# Reading a nanobody interface on P2-like prophage tail protein X

The nanobody covered two kinds of surface on bacterial P2-like prophage tail protein X: a largely hydrophobic patch formed by helices and an adjoining loop, and the C-terminal tail, rich in charges and ending in leucine and tryptophan. All structures and binding changes here were computed, and none was confirmed by measurement.

Target: MSVIYRTKQGDVLDAIVFKHYAGQTGALEQVLIANRGLAASGAVLPAGIAVTLPDLPKPKSKESVRLW

Starting nanobody: QVQLVESGGGSVQAGGSLRLSCAASGYTSIILRMGWFRQAPGKEREGVAALHLYTGSPYYADSVKGRFTVSLDNAKNTVYLQMNSLKPEDTALYYCAAEVLEFDGSGGYWLEYYWGQGTQVTVSA

Predicted complex (target, then binder):
């Protein structure tokens, strides 16, 4: 079950994701994958963007080592 | 696919400053972090500084904290490294790196790192 959230001026993507998913691991990545064009907007979003907030399954395979 | 172009390297006396820049280009890539690694001859490559593009969370190696600052110009997809109070031990080849979120279209994802060709920083006593 996906939810569509319409942004307000100055919304921060990290905050939207945290509020909706309560800190679930991988949530930011899944939202970015579900909203391919959103990456061009960066962390702070303009008003009126439709952000799809997908229902998140178990963590995905193919995790890799983070270097920083 | 992400392409990274570094600039700003050079020679400077101890105590001096340099500013490195790295411009990223790449169609459809989701970059999570951008930052800098360095490698001196005979040593392992080490992380220097990075910035998470969505959370603003910085990383700094202990050896550079308080002297180096990483920053981002979102409009230009460009990350900067301001290096102040440079020491001879900062001499190295500095690489820009981008941590990219890749996915296979079926819900799997992984982190892929893309590297610039490096810019030399030389700090003389």
């Amino acid at each position: 079950m996906s939810v569509i959230y319409r942004t307000k001026q100055g919304d921060v993507l990290d905050a939207i994701v945290f509020k909706h998913y309560a800190g679930q691991t991988g949530a930011l990545e899944q939202v970015l994958i579900a909203n391919r064009g959103l990456a061009a907007s960066g962390a702070v979003l303009p008003a009126g963007i439709a952000v799809t907030l997908p229902d998140l399954p178990k963590p995905k395979s193919k995790e890799s080592v983070r270097l920083w | 696919q992400v392409q990274l172009v570094e600039s700003g390297g050079g020679s400077v006396q101890a105590g001096g400053s340099l500013r490195l820049s790295c411009a990223a280009s790449g169609y459809t890539s989701i970059i999570l972090r951008m930052g800098w690694f360095r490698q001196a001859p005979g040593k392992e490559r080490e992380g220097v500084a990075a910035l998470h593009l969505y959370t603003g969370s910085p990383y700094y190696a202990d050896s550079v904290k308080g002297r180096f600052t990483v920053s981002l110009d979102n409009a230009k997809n460009t990350v900067y490294l301001q290096m102040n109070s440079l020491k001879p031990e900062d001499t190295a080849l500095y690489y820009c790196a981008a941590e990219v979120l890749e996915f296979d279209g079926s819900g799997g994802y992984w982190l892929e790192y893309y590297w610039g060709q490096g810019t030399q920083v030389t700090v003389s006593a």

Numbering is sequential along each chain, not by an antibody scheme. All mutations were in the nanobody.

## 1. T55→H/G56→R

In the T55→H/G56→R mutant, predicted recognition of the target improved over the starting design. In CDR2, threonine had only rested against target D14, whereas histidine also hydrogen-bonded to it, a natural pairing with a carboxylate. Arginine grazed target V12, A43 and V44, where glycine had made no steady contact. Either could have helped, and the pair became the running best.

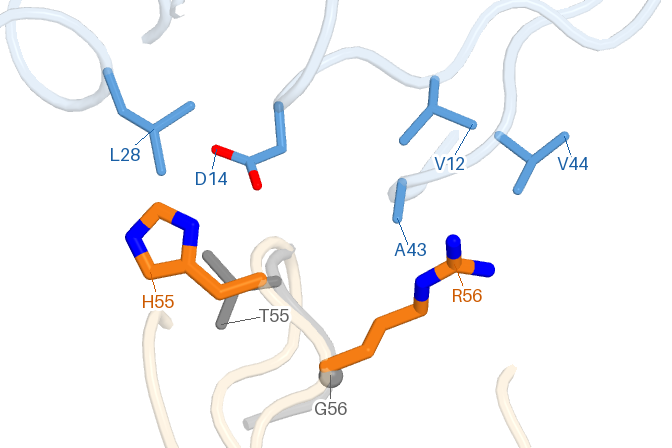
T55→H/G56→R near target V12, D14, A43 and V44, with old side chains gray, new ones orange and target residues blue. The close-ups each come from a single predicted structure, whose polar contacts are dashed; the text counts only contacts that most of the models share.

## 2. R33→M/Y109→W

What R33→M/Y109→W did, basically, was reduce predicted binding. Methionine in CDR1 removed a like charge beside target R66, which gained a salt bridge with nanobody E99. But tryptophan in CDR3 kept only target E29 and I33, losing the tyrosine's contacts with Q30 and S61 and its backbone hydrogen bond to K62. Those losses may have outweighed the electrostatic relief.

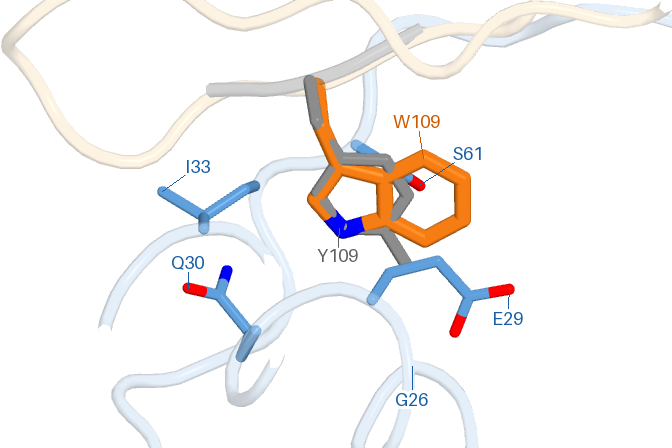
Y109→W beside target E29, Q30, I33 and S61.

## 3. L32→I/Y109→D/Y113→V

The takeaway for L32→I/Y109→D/Y113→V was that predicted binding deteriorated sharply, with no reliable placement on the target. Nanobody L32 had been marginal, but Y109 had spanned helix and tail, and Y113 had lain against target R66, L67 and W68. Aspartate near target E29 was a plausible culprit, though not an isolated one.

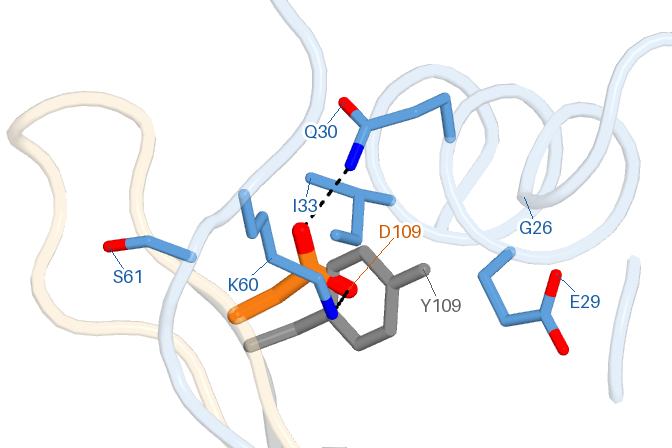
Y109→D with target E29, Q30, I33, K60 and S61.

## 4. Y54→H/Y109→R

With Y54→H/Y109→R, predicted recognition was far poorer than in the running best, and the complex could not be modelled confidently. CDR2's Y54 had nestled among target L13, L28, L32, G42 and A43, a greasy site probably ill suited to the smaller, more polar histidine. Losing the ring at nanobody position 109 may also have hurt.

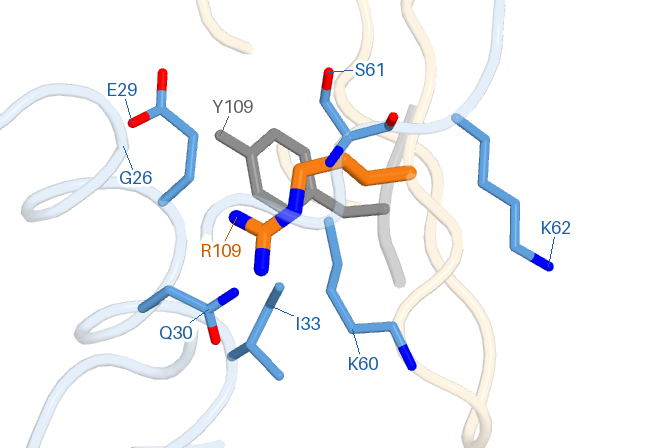
Y109→R laid onto the earlier design's pose, near target E29, Q30, I33 and K62.

## 5. T28→E/Y54→F/G108→S

T28→E/Y54→F/G108→S boosted predicted binding. Glutamate gave an idle CDR1 position a salt bridge to target R36. Phenylalanine kept the tyrosine's neighbours and added target A39, with no hydroxyl to bury. In CDR3, serine settled against target K62, which glycine had merely brushed. The credit could not be divided, and all three were carried forward.

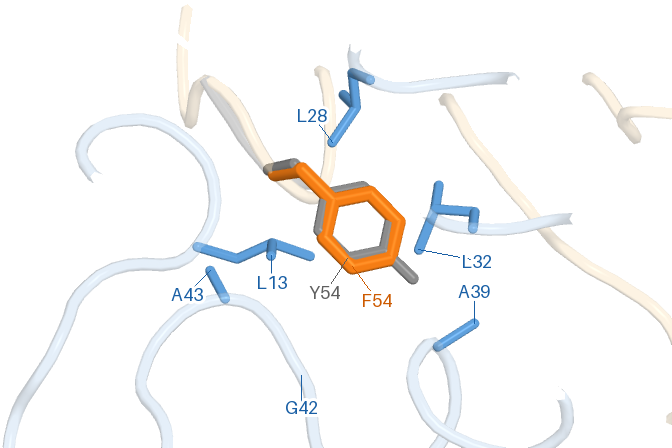
Y54→F among target L13, L28, L32, A39, G42 and A43.

## 6. I30→R/F54→H/Y113→R

For I30→R/F54→H/Y113→R, computed binding fell steeply and no convincing pose emerged. CDR1's I30 had sat on target L32 and A39, so both it and F54 gave way to polar residues on nonpolar ground. Arginine replacing Y113 would also have brought positive charge toward target R66.

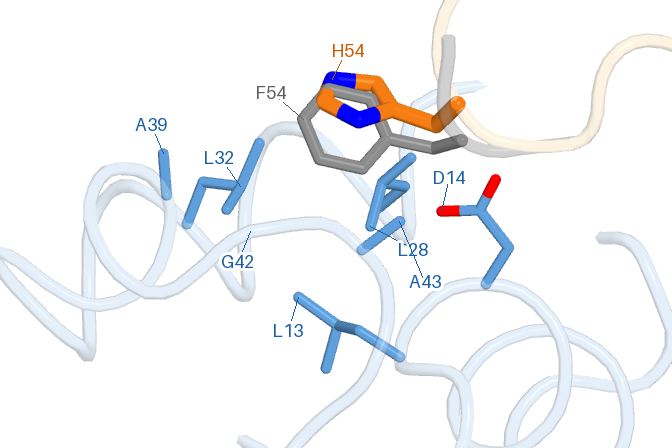
F54→H among target L13, L28, L32 and A39.

## 7. G35→K

In the G35→K mutant, predicted recognition surpassed the running best, and the lysine was kept. This CDR1 glycine had scarcely reached target W68, while lysine lay against it, as long aliphatic chains often do on indole rings. That only partly explained the gain: the new charge sat near target R66, and nanobody R33 and A97 lost their packing on the tail.

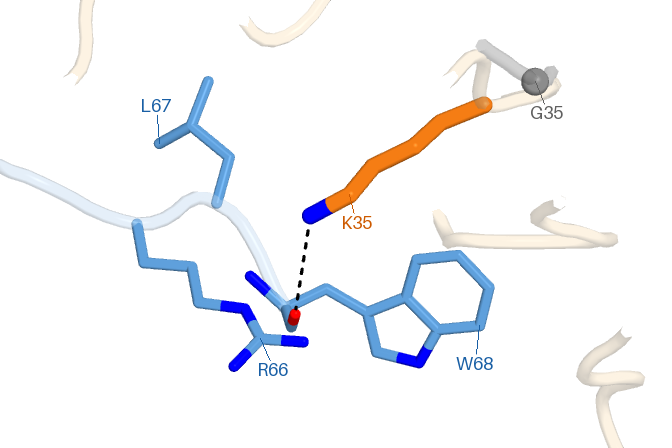
G35→K beside target R66, L67 and W68.

## 8. I30→L/H52→F/L101→K

What I30→L/H52→F/L101→K did was cut predicted binding drastically, leaving the pose uncertain. Nanobody H52 had only skimmed target L28, but I30 had covered target L32 and A39, and CDR3's L101 had leaned on E29 and I33. Lysine might have paired with that glutamate, but was probably a poor partner for the isoleucine.

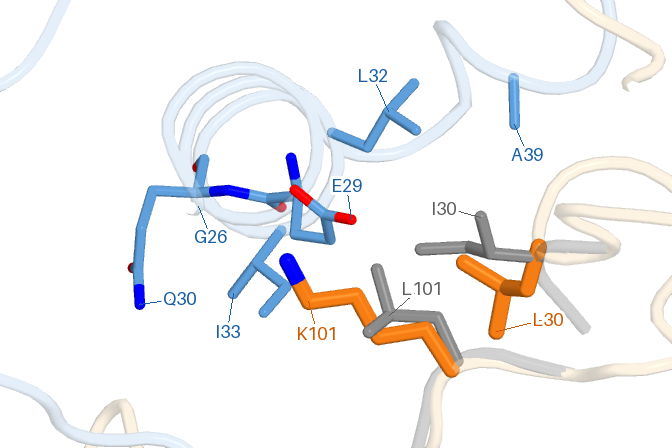
L101→K and I30→L laid onto the earlier design's pose, near target E29, L32, I33 and A39.

## 9. K35→G/F54→Y/H55→T

The upshot of K35→G/F54→Y/H55→T, which restored three starting residues, was weaker predicted binding. Glycine withdrew from target W68, and threonine gave up the hydrogen bond to D14. Tyrosine hydrogen-bonded to the backbone of target A39, but that did not rescue the combination. Given mutant 7, losing the lysine probably contributed.

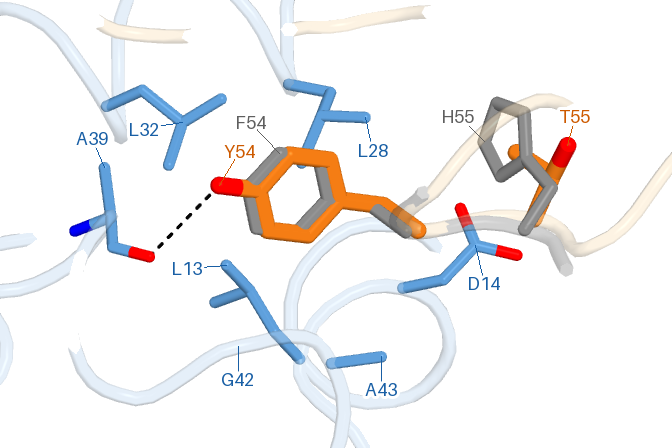
F54→Y/H55→T with target L13, D14, L28, L32 and A39.

## 10. L101→F

With L101→F, predicted recognition was much poorer than in the running best, and no dependable pose was found. Leucine had fitted against target E29 and I33. Since phenylalanine is also hydrophobic, the likely problem was shape, a rigid ring being too bulky there.

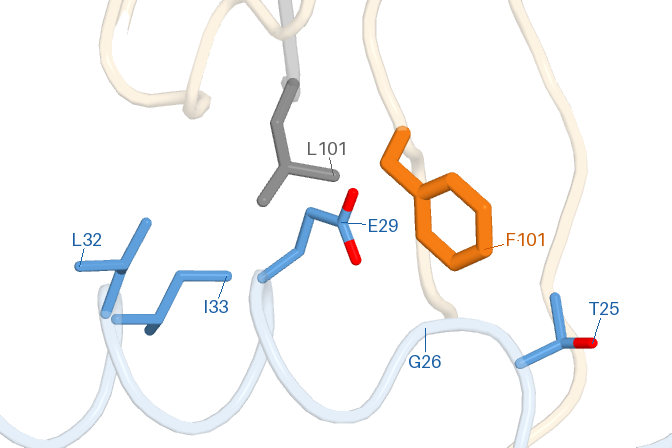
L101→F near target E29, L32 and I33.

## 11. Y113→I

Y113→I left predicted binding about as it was, and was not adopted. This CDR3 tyrosine had touched target R66 and L67 and hydrogen-bonded to the L67 backbone, while isoleucine made no lasting contact. Nanobody R33 and K35 no longer sat close to target R66, so reduced repulsion may have offset the loss.

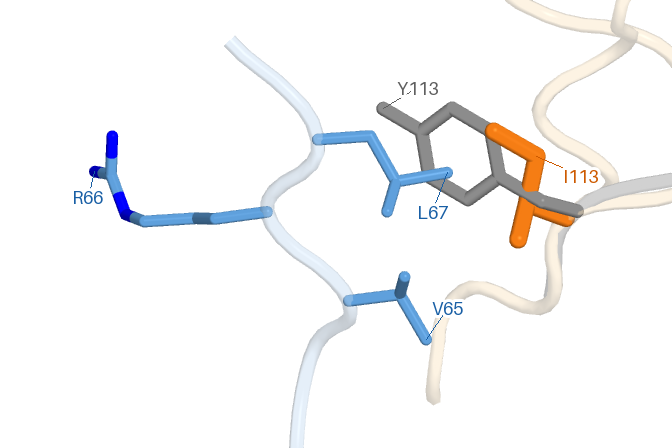
Y113→I beside target V65, R66 and L67.

## 12. I30→N

The takeaway for I30→N was a severe drop in predicted binding, with no trustworthy model of the complex. Isoleucine had covered target L32 and A39, whose side chains offer an amide no hydrogen-bonding partner. This single mutation suggested that the hydrophobic contact mattered greatly.

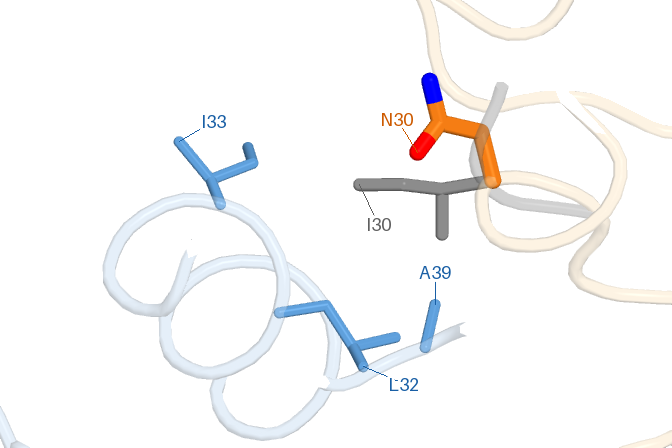
I30→N laid onto the earlier design's pose, by target L32, I33 and A39.

## 13. I30→M/F54→N/F103→V

In the I30→M/F54→N/F103→V mutant, predicted recognition fell far below the running best, and placement was unreliable. Asparagine removed the ring from the target's leucine cluster, valine shortened CDR3's reach toward target I33, and methionine altered the shape facing A39. Lost hydrophobic packing was the likely cause, though no one position could be blamed.

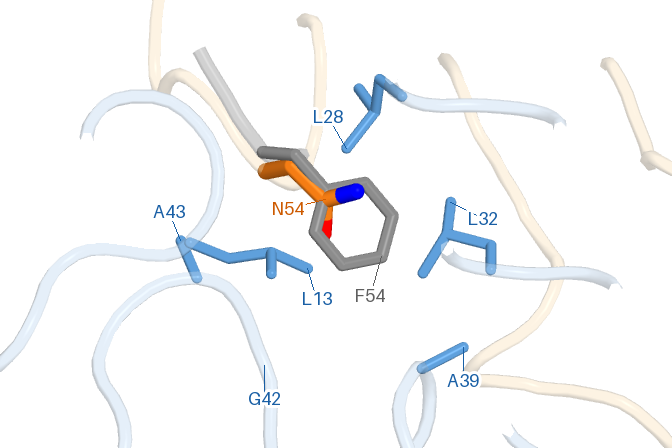
F54→N laid onto the earlier design's pose, among target L13, L28, L32 and A39.

## 14. F103→I

What F103→I did was lower predicted binding. Both side chains rested on target I33, so the contacts alone did not explain it. The broader aromatic face may have covered that residue better.

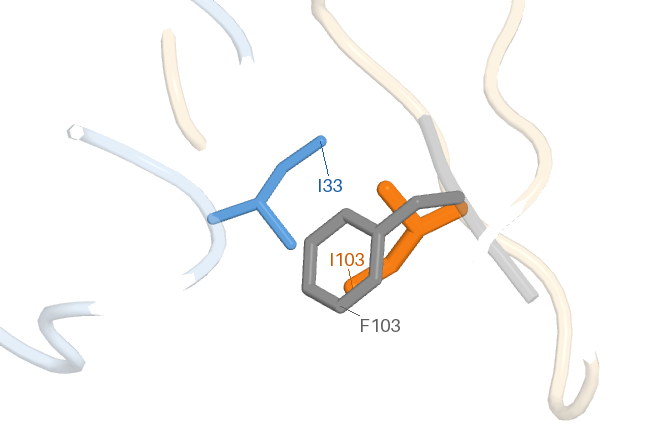
F103→I against target I33.

## 15. I30→P/R56→E/L101→Q

For I30→P/R56→E/L101→Q, expected binding deteriorated greatly, and the nanobody found no clear seat. Proline could have distorted CDR1 over target L32 and A39, while glutamine made the contact with I33 polar. Glutamate reversed the charge of the arginine that had lain on target A43. Their effects could not be separated.

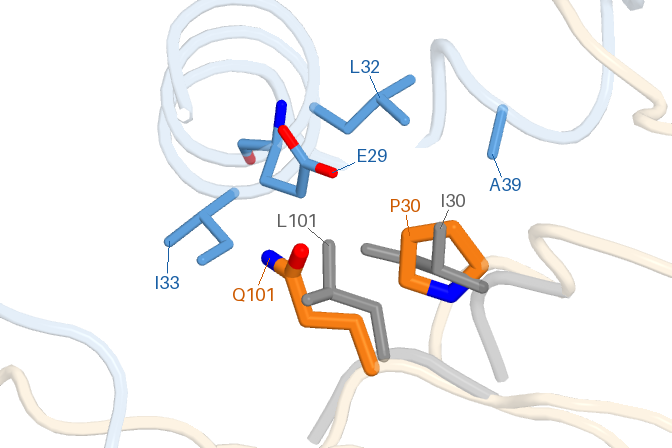
L101→Q and I30→P laid onto the earlier design's pose, near target E29, L32, I33 and A39.

## 16. R33→Y/Y113→D

With R33→Y/Y113→D, predicted recognition was far worse than in the running best, with no credible pose. On paper, both mutations eased the electrostatics around target R66, and mutant 11 had shown that Y113 could be replaced. The old contacts gave no clear explanation, though aspartate beside target L67 or a crowded tyrosine were possibilities.

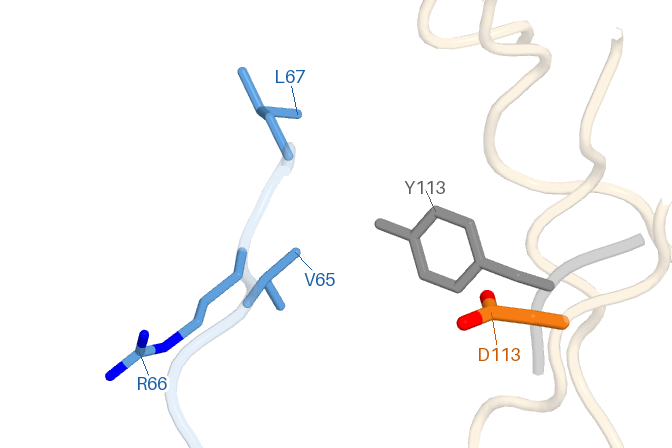
Y113→D near target V65, R66 and L67.

## What this target wants from a binder

The best design overall was mutant 7, carrying T28→E/G35→K/Y54→F/T55→H/G56→R/G108→S. It was predicted to bind far better than the start, although its modelled interface was only moderately confident and no longer showed the salt bridge from nanobody E28.

Final nanobody: QVQLVESGGGSVQAGGSLRLSCAASGYESIILRMKWFRQAPGKEREGVAALHLFHRSPYYADSVKGRFTVSLDNAKNTVYLQMNSLKPEDTALYYCAAEVLEFDGSGSYWLEYYWGQGTQVTVSA

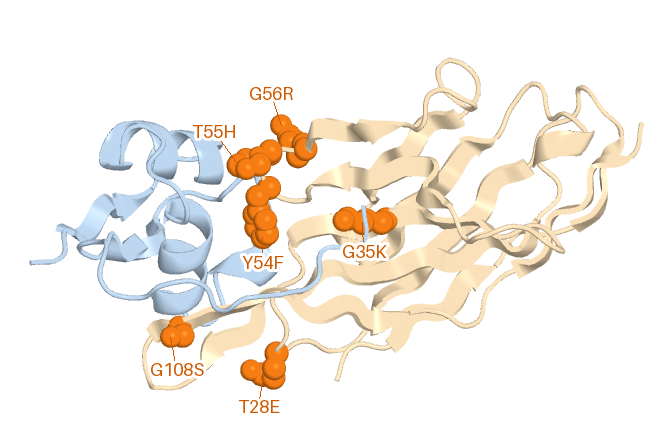
The final complex, target pale blue and nanobody pale orange, with side chains that differ from the start as orange spheres.

On the target's helical patch, the predictions favored well-fitted hydrophobic side chains from the nanobody: isoleucine at 30, leucine at 101 and phenylalanine at 103. The best design also placed F54 in the leucine cluster, H55 as a hydrogen-bond partner for target D14, and Y109 between helix and tail, though those choices were never tested alone.

On the tail, the predictions favored lysine at nanobody position 35, joining F37, A50 and Y59 around target W68. Nanobody E99 and D104 supplied salt bridges to target R66 and K62, while position 113 tolerated isoleucine.

The changes to avoid, by these predictions, were a polar residue at nanobody position 30, a bulky ring at 101 and a smaller side chain at 103. Combinations that put histidine or asparagine at 54, or replaced Y109, also fared poorly.